Notebook on a helical minibinder against a beta/gamma crystallin

The target is a beta/gamma crystallin from Pseudonocardiaceae, and the surface covered by the binder is a patch of strands and loops. Its most prominent features are exposed aromatic rings, set among flexible glycines and positively charged arginines. The binder is a small helical protein that lays its first and fourth helices across this patch. All structures here are computer predictions, and each design is judged by a calculation on its modelled interface, not by experiment.

Target sequence: MKSSFRSVVRGVAISSALGAALVLGQAGIAQAATPGVFKLCSGGNFDSFATFTERGGFSTFVVRRGTCQSFKYGGNHAERVDIKVANSDRYIGSLSYDGRVGANVRTVNGPSFYTF

Starting binder sequence: QEEDESDRENEALMRRNFENALRYLRRYARRAGDEELLRAVEGLRFSRRGFIEFFEWIKRNVGRPGLDEEDEEYMEYIASVFENWRELLRRRQ

Modelled complex:
């Protein structure tokens, strides 16, 4: 059986637009994080997940290597998020996530990660 | 194969998330003196029925008068985790 849930869209998409003639601002328009959205991309040779330690230890589901998933995780303050290797539960590192801004995270071999 | 391993890990994460949400709601209910919520939480189980009851409770209580901003944010967060699990369950269909 399928559960029907209604998603609550929170926040305003934040995009930085640097308009200029002859593409002056276009190359400067980076894909910004979306408010209320935690995006995790497993970019290495391993699956990954994230744990929101200050929110009762909630974890994302596993994000398979070569894929990205977006999670609608709101918030009104910065909080610690741990990034981990799925198979081994190995701790990779932490970032500060603020749901008012969002975050995009990509894991890479190392293991390591970066925000983008 | 890899899909089966990932599914086992996801089920464990789903159970952990469910149990963590129950612990939060118990602590909240005791702090708030909300006897109705405390009784409801004590009846929840990690099962298909408990999953449905838990989600319906969250939907009814997002934006509830009397919640402070931190509690309201946390309930929206729980609801969002639940929506991600609904997507996972749909994929296993």
């Amino acid at each position: 059986m399928k559960s029907s849930f209604r998603s609550v869209v929170r926040g305003v998409a934040i995009s930085s637009a640097l308009g200029a003639a002859l593409v002056l601002g276009q190359a400067g328009i980076a894909q910004a994080a979306t408010p209320g959205v935690f995006k995790l991309c497993s970019g290495g040779n391993f699956d990954s997940f994230a744990t929101f330690t200050e929110r009762g230890g909630f974890s994302t589901f596993v994000v398979r290597r070569g894929t990205c998933q977006s999670f609608k995780y709101g918030g009104n303050h910065a909080e610690r998020v741990d990034i981990k290797v799925a198979n081994s539960d190995r701790y990779i590192g932490s970032l500060s996530y603020d749901g008012r801004v969002g975050a995009n995270v990509r894991t890479v071999n190392g293991p390591s990660f970066y925000t983008f | 194969q890899e899909e089966d391993e990932s599914d086992r890990e996801n089920e464990a994460l789903m159970r952990r998330n469910f149990e963590n949400a129950l612990r939060y709601l118990r602590r909240y209910a005791r702090r708030a003196g909300d006897e109705e919520l405390l009784r409801a939480v004590e009846g929840l189980r990690f099962s298909r029925r408990g999953f449905i009851e838990f989600f319906e409770w969250i939907k009814r209580n997002v934006g509830r008068p009397g919640l402070d901003e931190e509690d309201e944010e946390y309930m929206e967060y729980i609801a969002s985790v639940f929506e991600n699990w609904r997507e996972l369950l749909r994929r296993r269909q």

In the starting model, helix 1 of the binder runs past target G56, F58, S59, F61 and V62, with E3 and D7 of the binder forming salt bridges to target R64. Helix 4 lies over target F52, R55, F58, F61 and Y73. This starting binder is the first parent.

The first design carries the substitution R86P in helix 4, and the calculation sees essentially no change. R86 has no steady contact with the target, and neither does P86. Nearby, W85 of the binder now touches target T60. A residue that faces away from the target has little direct say in binding, which probably explains the flat result. The parent stays as it was.

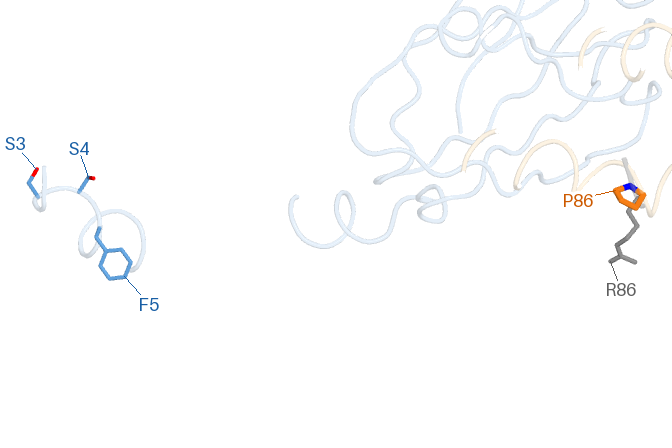
Close-up of R86P near target S3, S4 and F5, with the old side chain in gray, the new one in orange and the target's residues in blue. Dashes in these pictures mark polar contacts in a single prediction; the text follows the consensus of the predictions, so the two can differ.

Next is N10V, in helix 1, which is disfavored by the calculation. In the parent, N10 rests against target F61 and V62, and its side chain hydrogen-bonds to the backbone of V62. With V10 the model no longer gives a placement that can be trusted. Valine has no polar group with which to replace that hydrogen bond, a likely reason for the loss. The parent is kept.

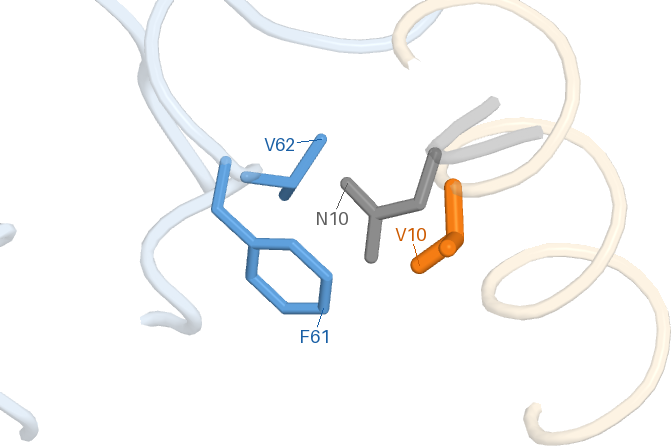
Close-up of N10V with target F61 and V62.

The substitution L13D, one helical turn further along helix 1, is computed to be unfavorable. L13 sits against target F49, an apolar contact. The aspartate version has no reliable modelled placement, so its own contacts cannot be read. A negative charge is probably a poor partner for a phenylalanine ring. The parent is unchanged.

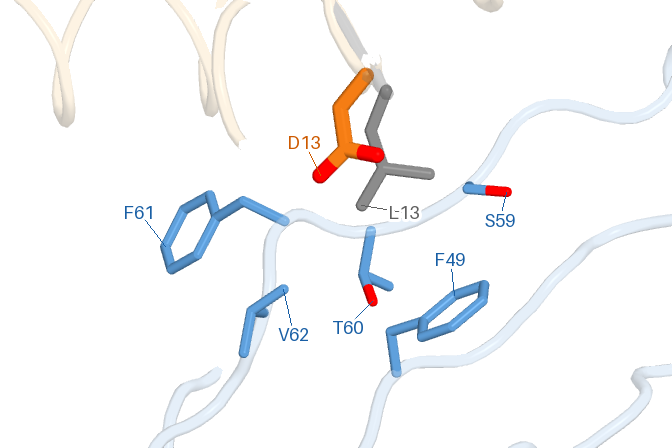
Close-up of L13D, laid onto the earlier design's pose, with target F49, S59, T60, F61 and V62.

Position 10 is changed again, this time as N10F, and the predicted loss is large. The parent's N10 still offers its contacts with target F61 and V62 and its side-chain hydrogen bond to the V62 backbone. For F10 the model again settles on no dependable arrangement. Phenylalanine is bulkier than asparagine and cannot make that hydrogen bond, and either fact may contribute. The parent remains in place.

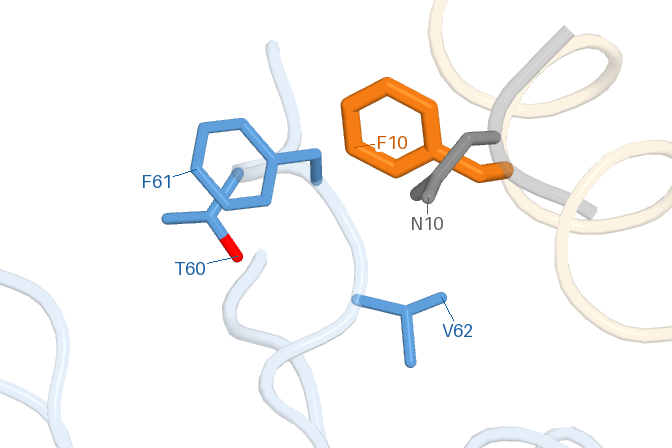
Close-up of N10F, laid onto the earlier design's pose, with target T60, F61 and V62.

R86K returns to the outward-facing position in helix 4 and is predicted to be tolerated, with no real change. Neither the arginine nor the lysine has a steady target contact. The modelled pose does shift: E5 of the binder loses its hydrogen bond to target N87, N10 leaves target F61, and E9 comes near the like-charged target D89, while W85 gains target T60. The substitution itself keeps the positive charge, which fits a neutral outcome. The parent is retained.

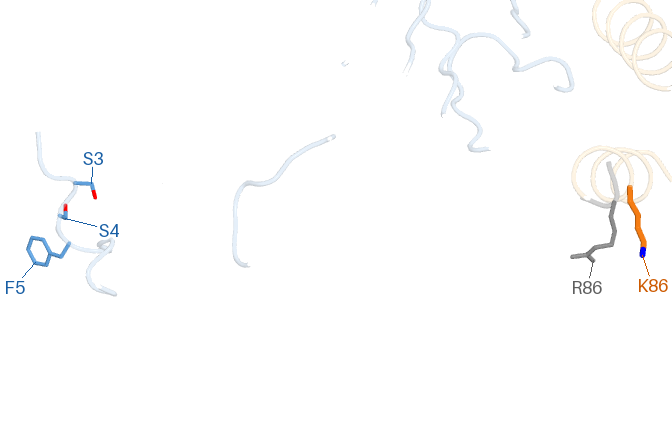
Close-up of R86K near target S3, S4 and F5.

N20I, in the second half of helix 1, is predicted to bring a large gain. In the parent, N20 touches target G56, and its side chain hydrogen-bonds to the G56 backbone. I20 gives up that hydrogen bond but lies against target G56, G57 and F58, and W85 also reaches target T60. The likely reason is that a greasy side chain suits the glycines and the phenylalanine better than a polar one. This design becomes the new parent, so I20 is carried forward.

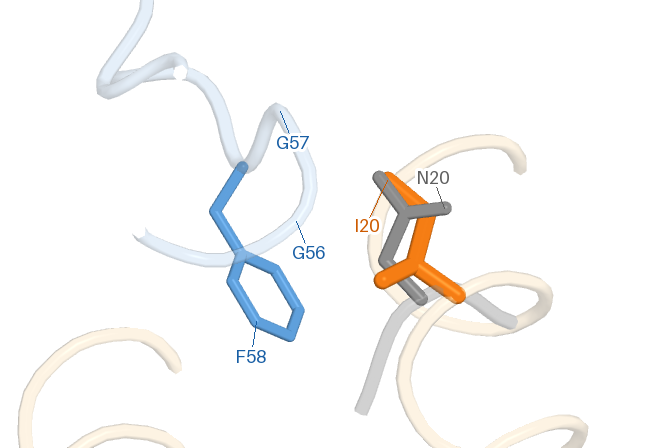
Close-up of N20I with target G56, G57 and F58.

W85N, in helix 4, is strongly disfavored by the calculation. In the current parent, W85 touches target T60 and F61, and its side chain hydrogen-bonds to the backbone of S59. N85 keeps only the contact with F61, although L13 of the binder now reaches F61 too. Asparagine is much smaller than tryptophan and has no aromatic ring, so it probably covers this spot poorly. The parent stays.

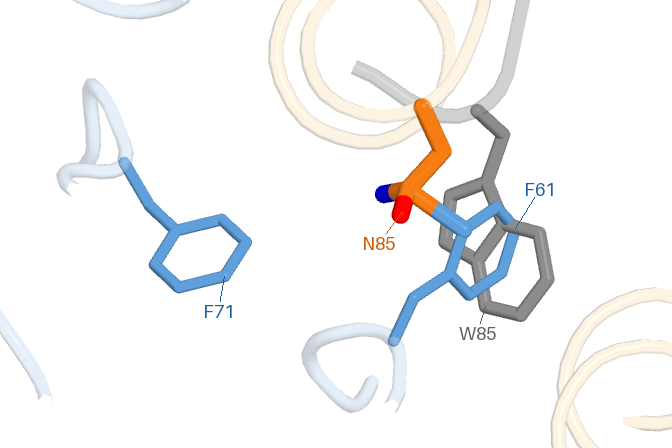
Close-up of W85N, with the old binder laid onto the new pose, and target F61 and F71.

The next design combines E2D and L13K, both in helix 1, and is predicted to be worse than the parent. E2 is at most marginally near target R65, and D2 has no steady contact. K13 still touches target F49 and adds S59 and V62, yet the pose shifts and E9 of the binder moves close to the like-charged target D89. Elsewhere M14 gains target F61, and S80 hydrogen-bonds to the K72 backbone. More contacts do not mean a better score here; a charged lysine beside apolar F49 may be part of the cost, but the pair is not separated. The parent is kept.

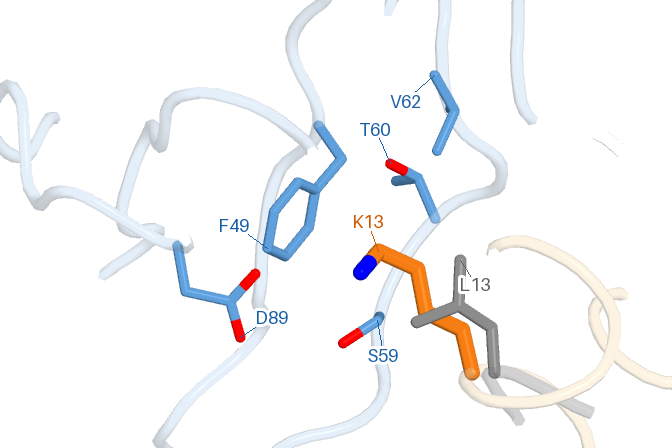
Close-up of L13K, with the old binder laid onto the new pose, and target F49, S59, T60, V62 and D89.

L13W in helix 1 and N84Y in helix 4 are made together, and the calculation gives a large loss. In the parent, L13 touches target F49, while N84 touches F71 and hydrogen-bonds through its side chain to the K72 backbone. Neither new residue has a placement firm enough to interpret. Both substitutions add a good deal of bulk, which may not fit, but the design cannot say which one does the harm. The parent does not change.

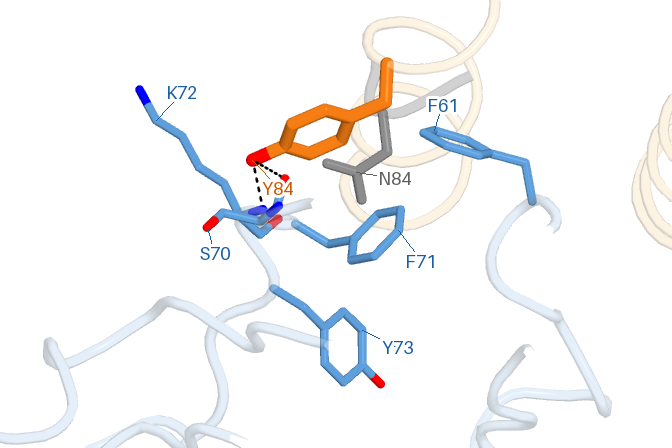
Close-up of N84Y with target F61, S70, F71, K72 and Y73.

Y74D and Y77F, neighbors in helix 4, are together computed to be neutral. Y74 starts with contacts to target R55 and F58 and a side-chain hydrogen bond to the R55 backbone; D74 has no steady contact. F77 keeps the parent's contacts with target R55, F58 and Y73 and adds F52. The pose also shifts. Phenylalanine preserves the aromatic ring at 77, but whether it offsets a cost at 74 cannot be told from the pair. The parent stays as it was.

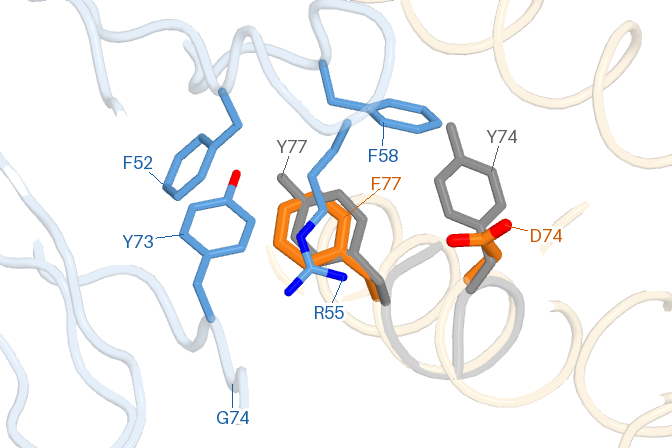
Close-up of Y77F and Y74D, with the old binder laid onto the new pose, and target F52, R55, F58, Y73 and G74.

Y74D appears again, now with M14I in helix 1, and this combination is predicted to be worse. Residue 14 has no steady target contact before or after. D74 this time forms a salt bridge with target R55, replacing the tyrosine's contacts with R55 and F58 and its hydrogen bond to the R55 backbone. The new charge pairing may not repay the lost aromatic surface, though M14I could also be responsible. The parent holds.

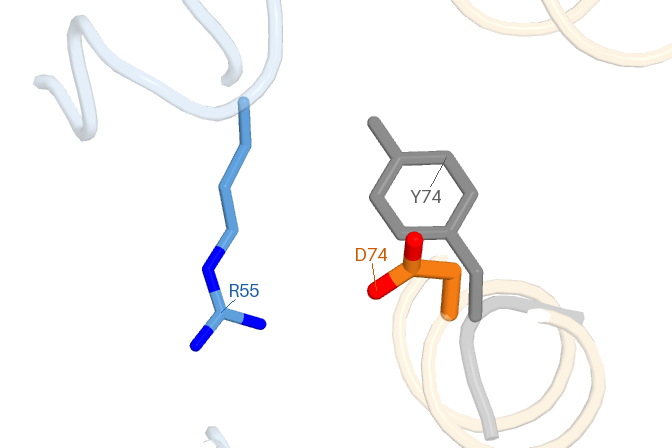
Close-up of Y74D, with the old binder laid onto the new pose, and target R55.

N17I in helix 1 is paired with R91V in the loop after helix 4, and the pair is computed to be unfavorable. I17 keeps the contact with target F58 but loses the side-chain hydrogen bond to the S59 backbone. R91 hydrogen-bonds to target Q69 in the parent, while V91 has no steady contact. A salt bridge between E73 of the binder and target R55 appears, without rescuing the score. Both changes replace a polar side chain with one that cannot hydrogen-bond, a plausible shared cause. The parent is retained.

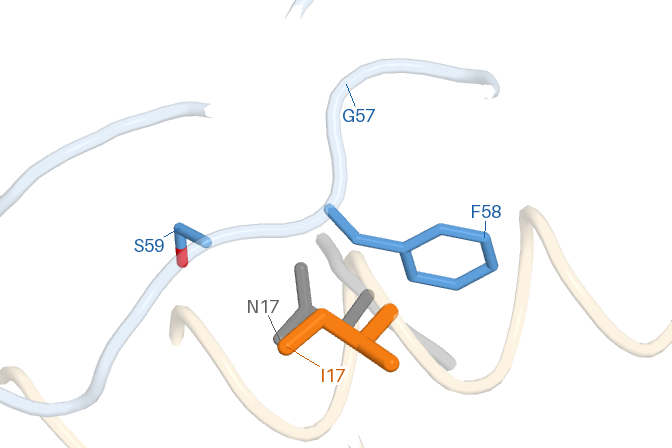
Close-up of N17I with target G57, F58 and S59.

Y77F and N84M, both in helix 4, are together predicted to be advantageous. F77 keeps target R55, F58 and Y73 and adds F52. M84 trades the contact with F71 and the hydrogen bond to the K72 backbone for contacts with target F61, F71 and Y73, and S80 now touches Y73 as well. Apolar side chains probably suit this aromatic cluster, but the gain belongs to the pair, not to either member. This design becomes the parent, carrying F77 and M84 alongside I20.

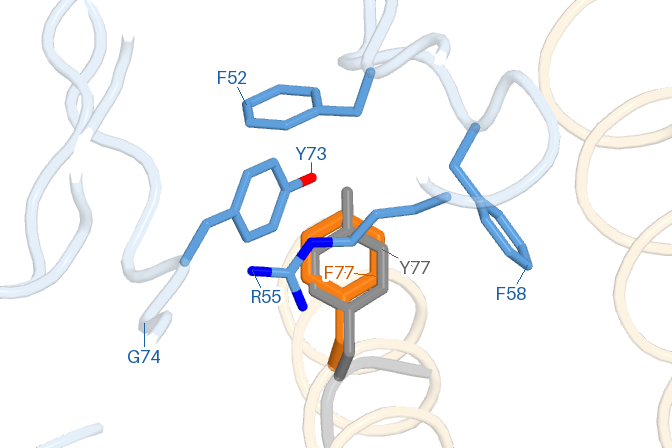
Close-up of Y77F, with the old binder laid onto the new pose, and target F52, R55, F58, Y73 and G74.

F54L, in helix 3, is favored by the calculation. Neither F54 nor L54 has a steady contact with the target, and no other contact is seen to change. The interface therefore does not explain the gain; an effect within the binder itself is possible but not shown. L54 is carried forward in a new parent.

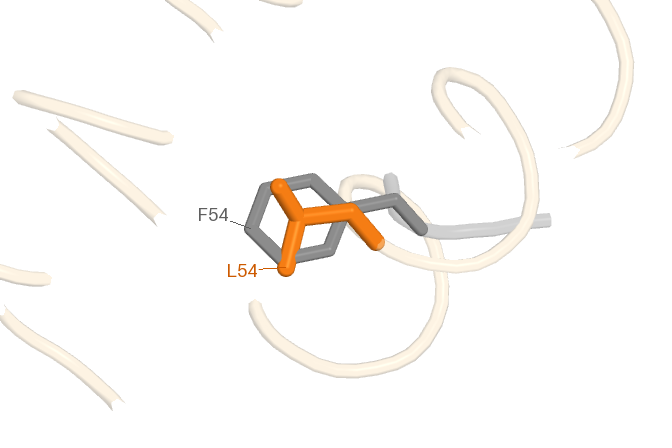
Close-up of F54L, where no target residue is close enough to be drawn.

S80A, in helix 4, leaves the predicted outcome about where it was. S80 touches target Y73, and so does A80, while M84 picks up a contact with target Q69. Serine and alanine are similar in size, so either can probably sit beside the tyrosine. The parent stays.

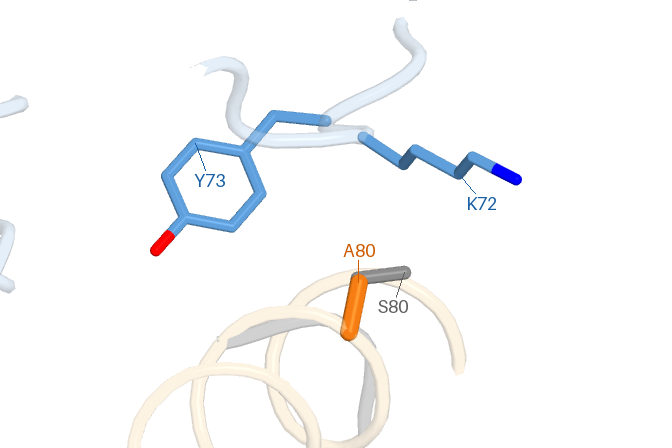
Close-up of S80A, with the old binder laid onto the new pose, and target K72 and Y73.

E3Q in helix 1 and I78F in helix 4 are tested together, and the combination is predicted to be strongly damaging. E3 forms a salt bridge with target R64; the uncharged Q3 is only marginally in reach. F78 still touches target F58, as I78 does, but Y74 loses its own contact with F58. Loss of the charge pairing is a likely contributor, though the part played by I78F is unknown. The parent is unchanged.

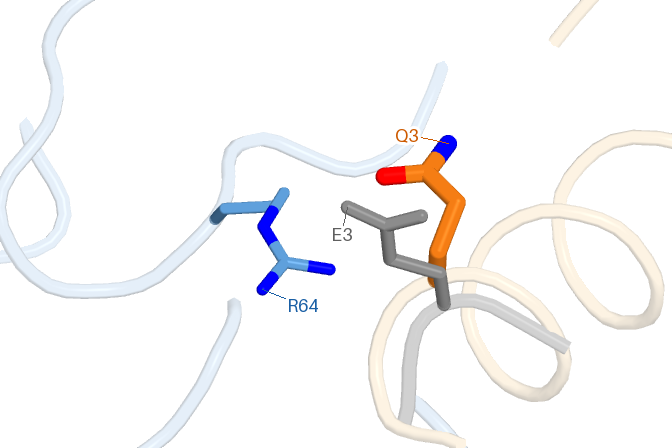
Close-up of E3Q with target R64.

N10F is tried once more, now in the improved parent, and is again disfavored by the calculation. This time the model places F10 against target F61, but the side-chain hydrogen bond to the V62 backbone and the contact with V62 are gone. E5 gains target N87 and R16 a salt bridge with target D89, while E73 loses its hydrogen bond to N76, F77 its contact with F52, and M84 its contact with Y73. An aromatic contact apparently does not make up for the missing polar one. The parent remains.

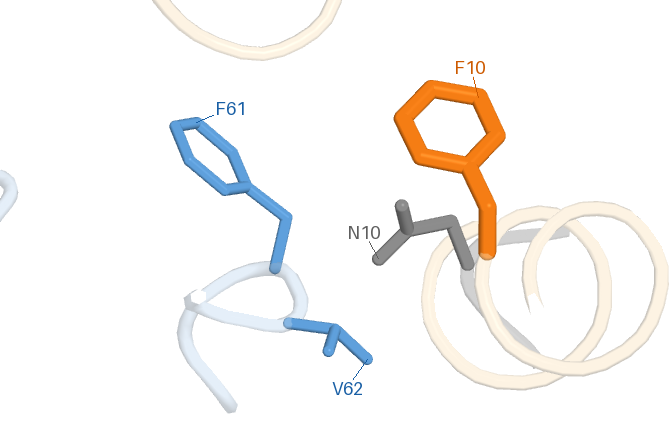
Close-up of N10F with target F61 and V62.

The best design is therefore the starting binder with N20I, Y77F, N84M and F54L, and its predicted gain over the start is large.

Final binder sequence: QEEDESDRENEALMRRNFEIALRYLRRYARRAGDEELLRAVEGLRFSRRGFIELFEWIKRNVGRPGLDEEDEEYMEFIASVFEMWRELLRRRQ

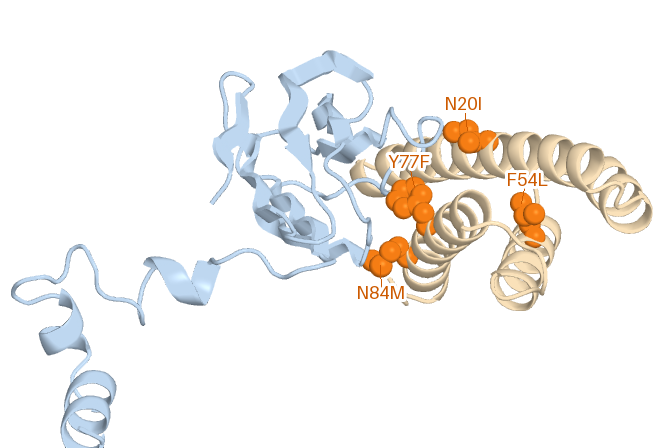
The whole final complex, with the target in pale blue, the binder in pale orange and the side chains that differ from the start as orange spheres.

Taken together, the predictions favor a binder that meets this target's aromatic patch with apolar and aromatic side chains while keeping a few well-placed polar ones. The clearest lesson is at position 20, where isoleucine is preferred over asparagine beside target G56, G57 and F58. Position 85 calls for tryptophan near S59, T60 and F61; asparagine is a poor substitute. Position 77 accepts phenylalanine against F52, R55, F58 and Y73, and position 84 appears to suit methionine near F61, F71 and Y73, although those two were favored only as a pair.

Not every polar residue should be made greasy. Asparagine at position 10 is best kept for its hydrogen bond to the V62 backbone, since both valine and phenylalanine are disfavored. Asparagine at 17, bonded to the S59 backbone, and glutamate at 3, paired with R64, also look worth keeping, with less certainty because each was changed alongside another residue. Leucine at 13 is preferred against F49: aspartate alone is unfavorable, and lysine and tryptophan fare badly in combinations. Aspartate at 74 shows no benefit in either pairing. Positions 80 and 86 tolerate the changes tried, and leucine at 54 is favored for reasons the interface does not reveal.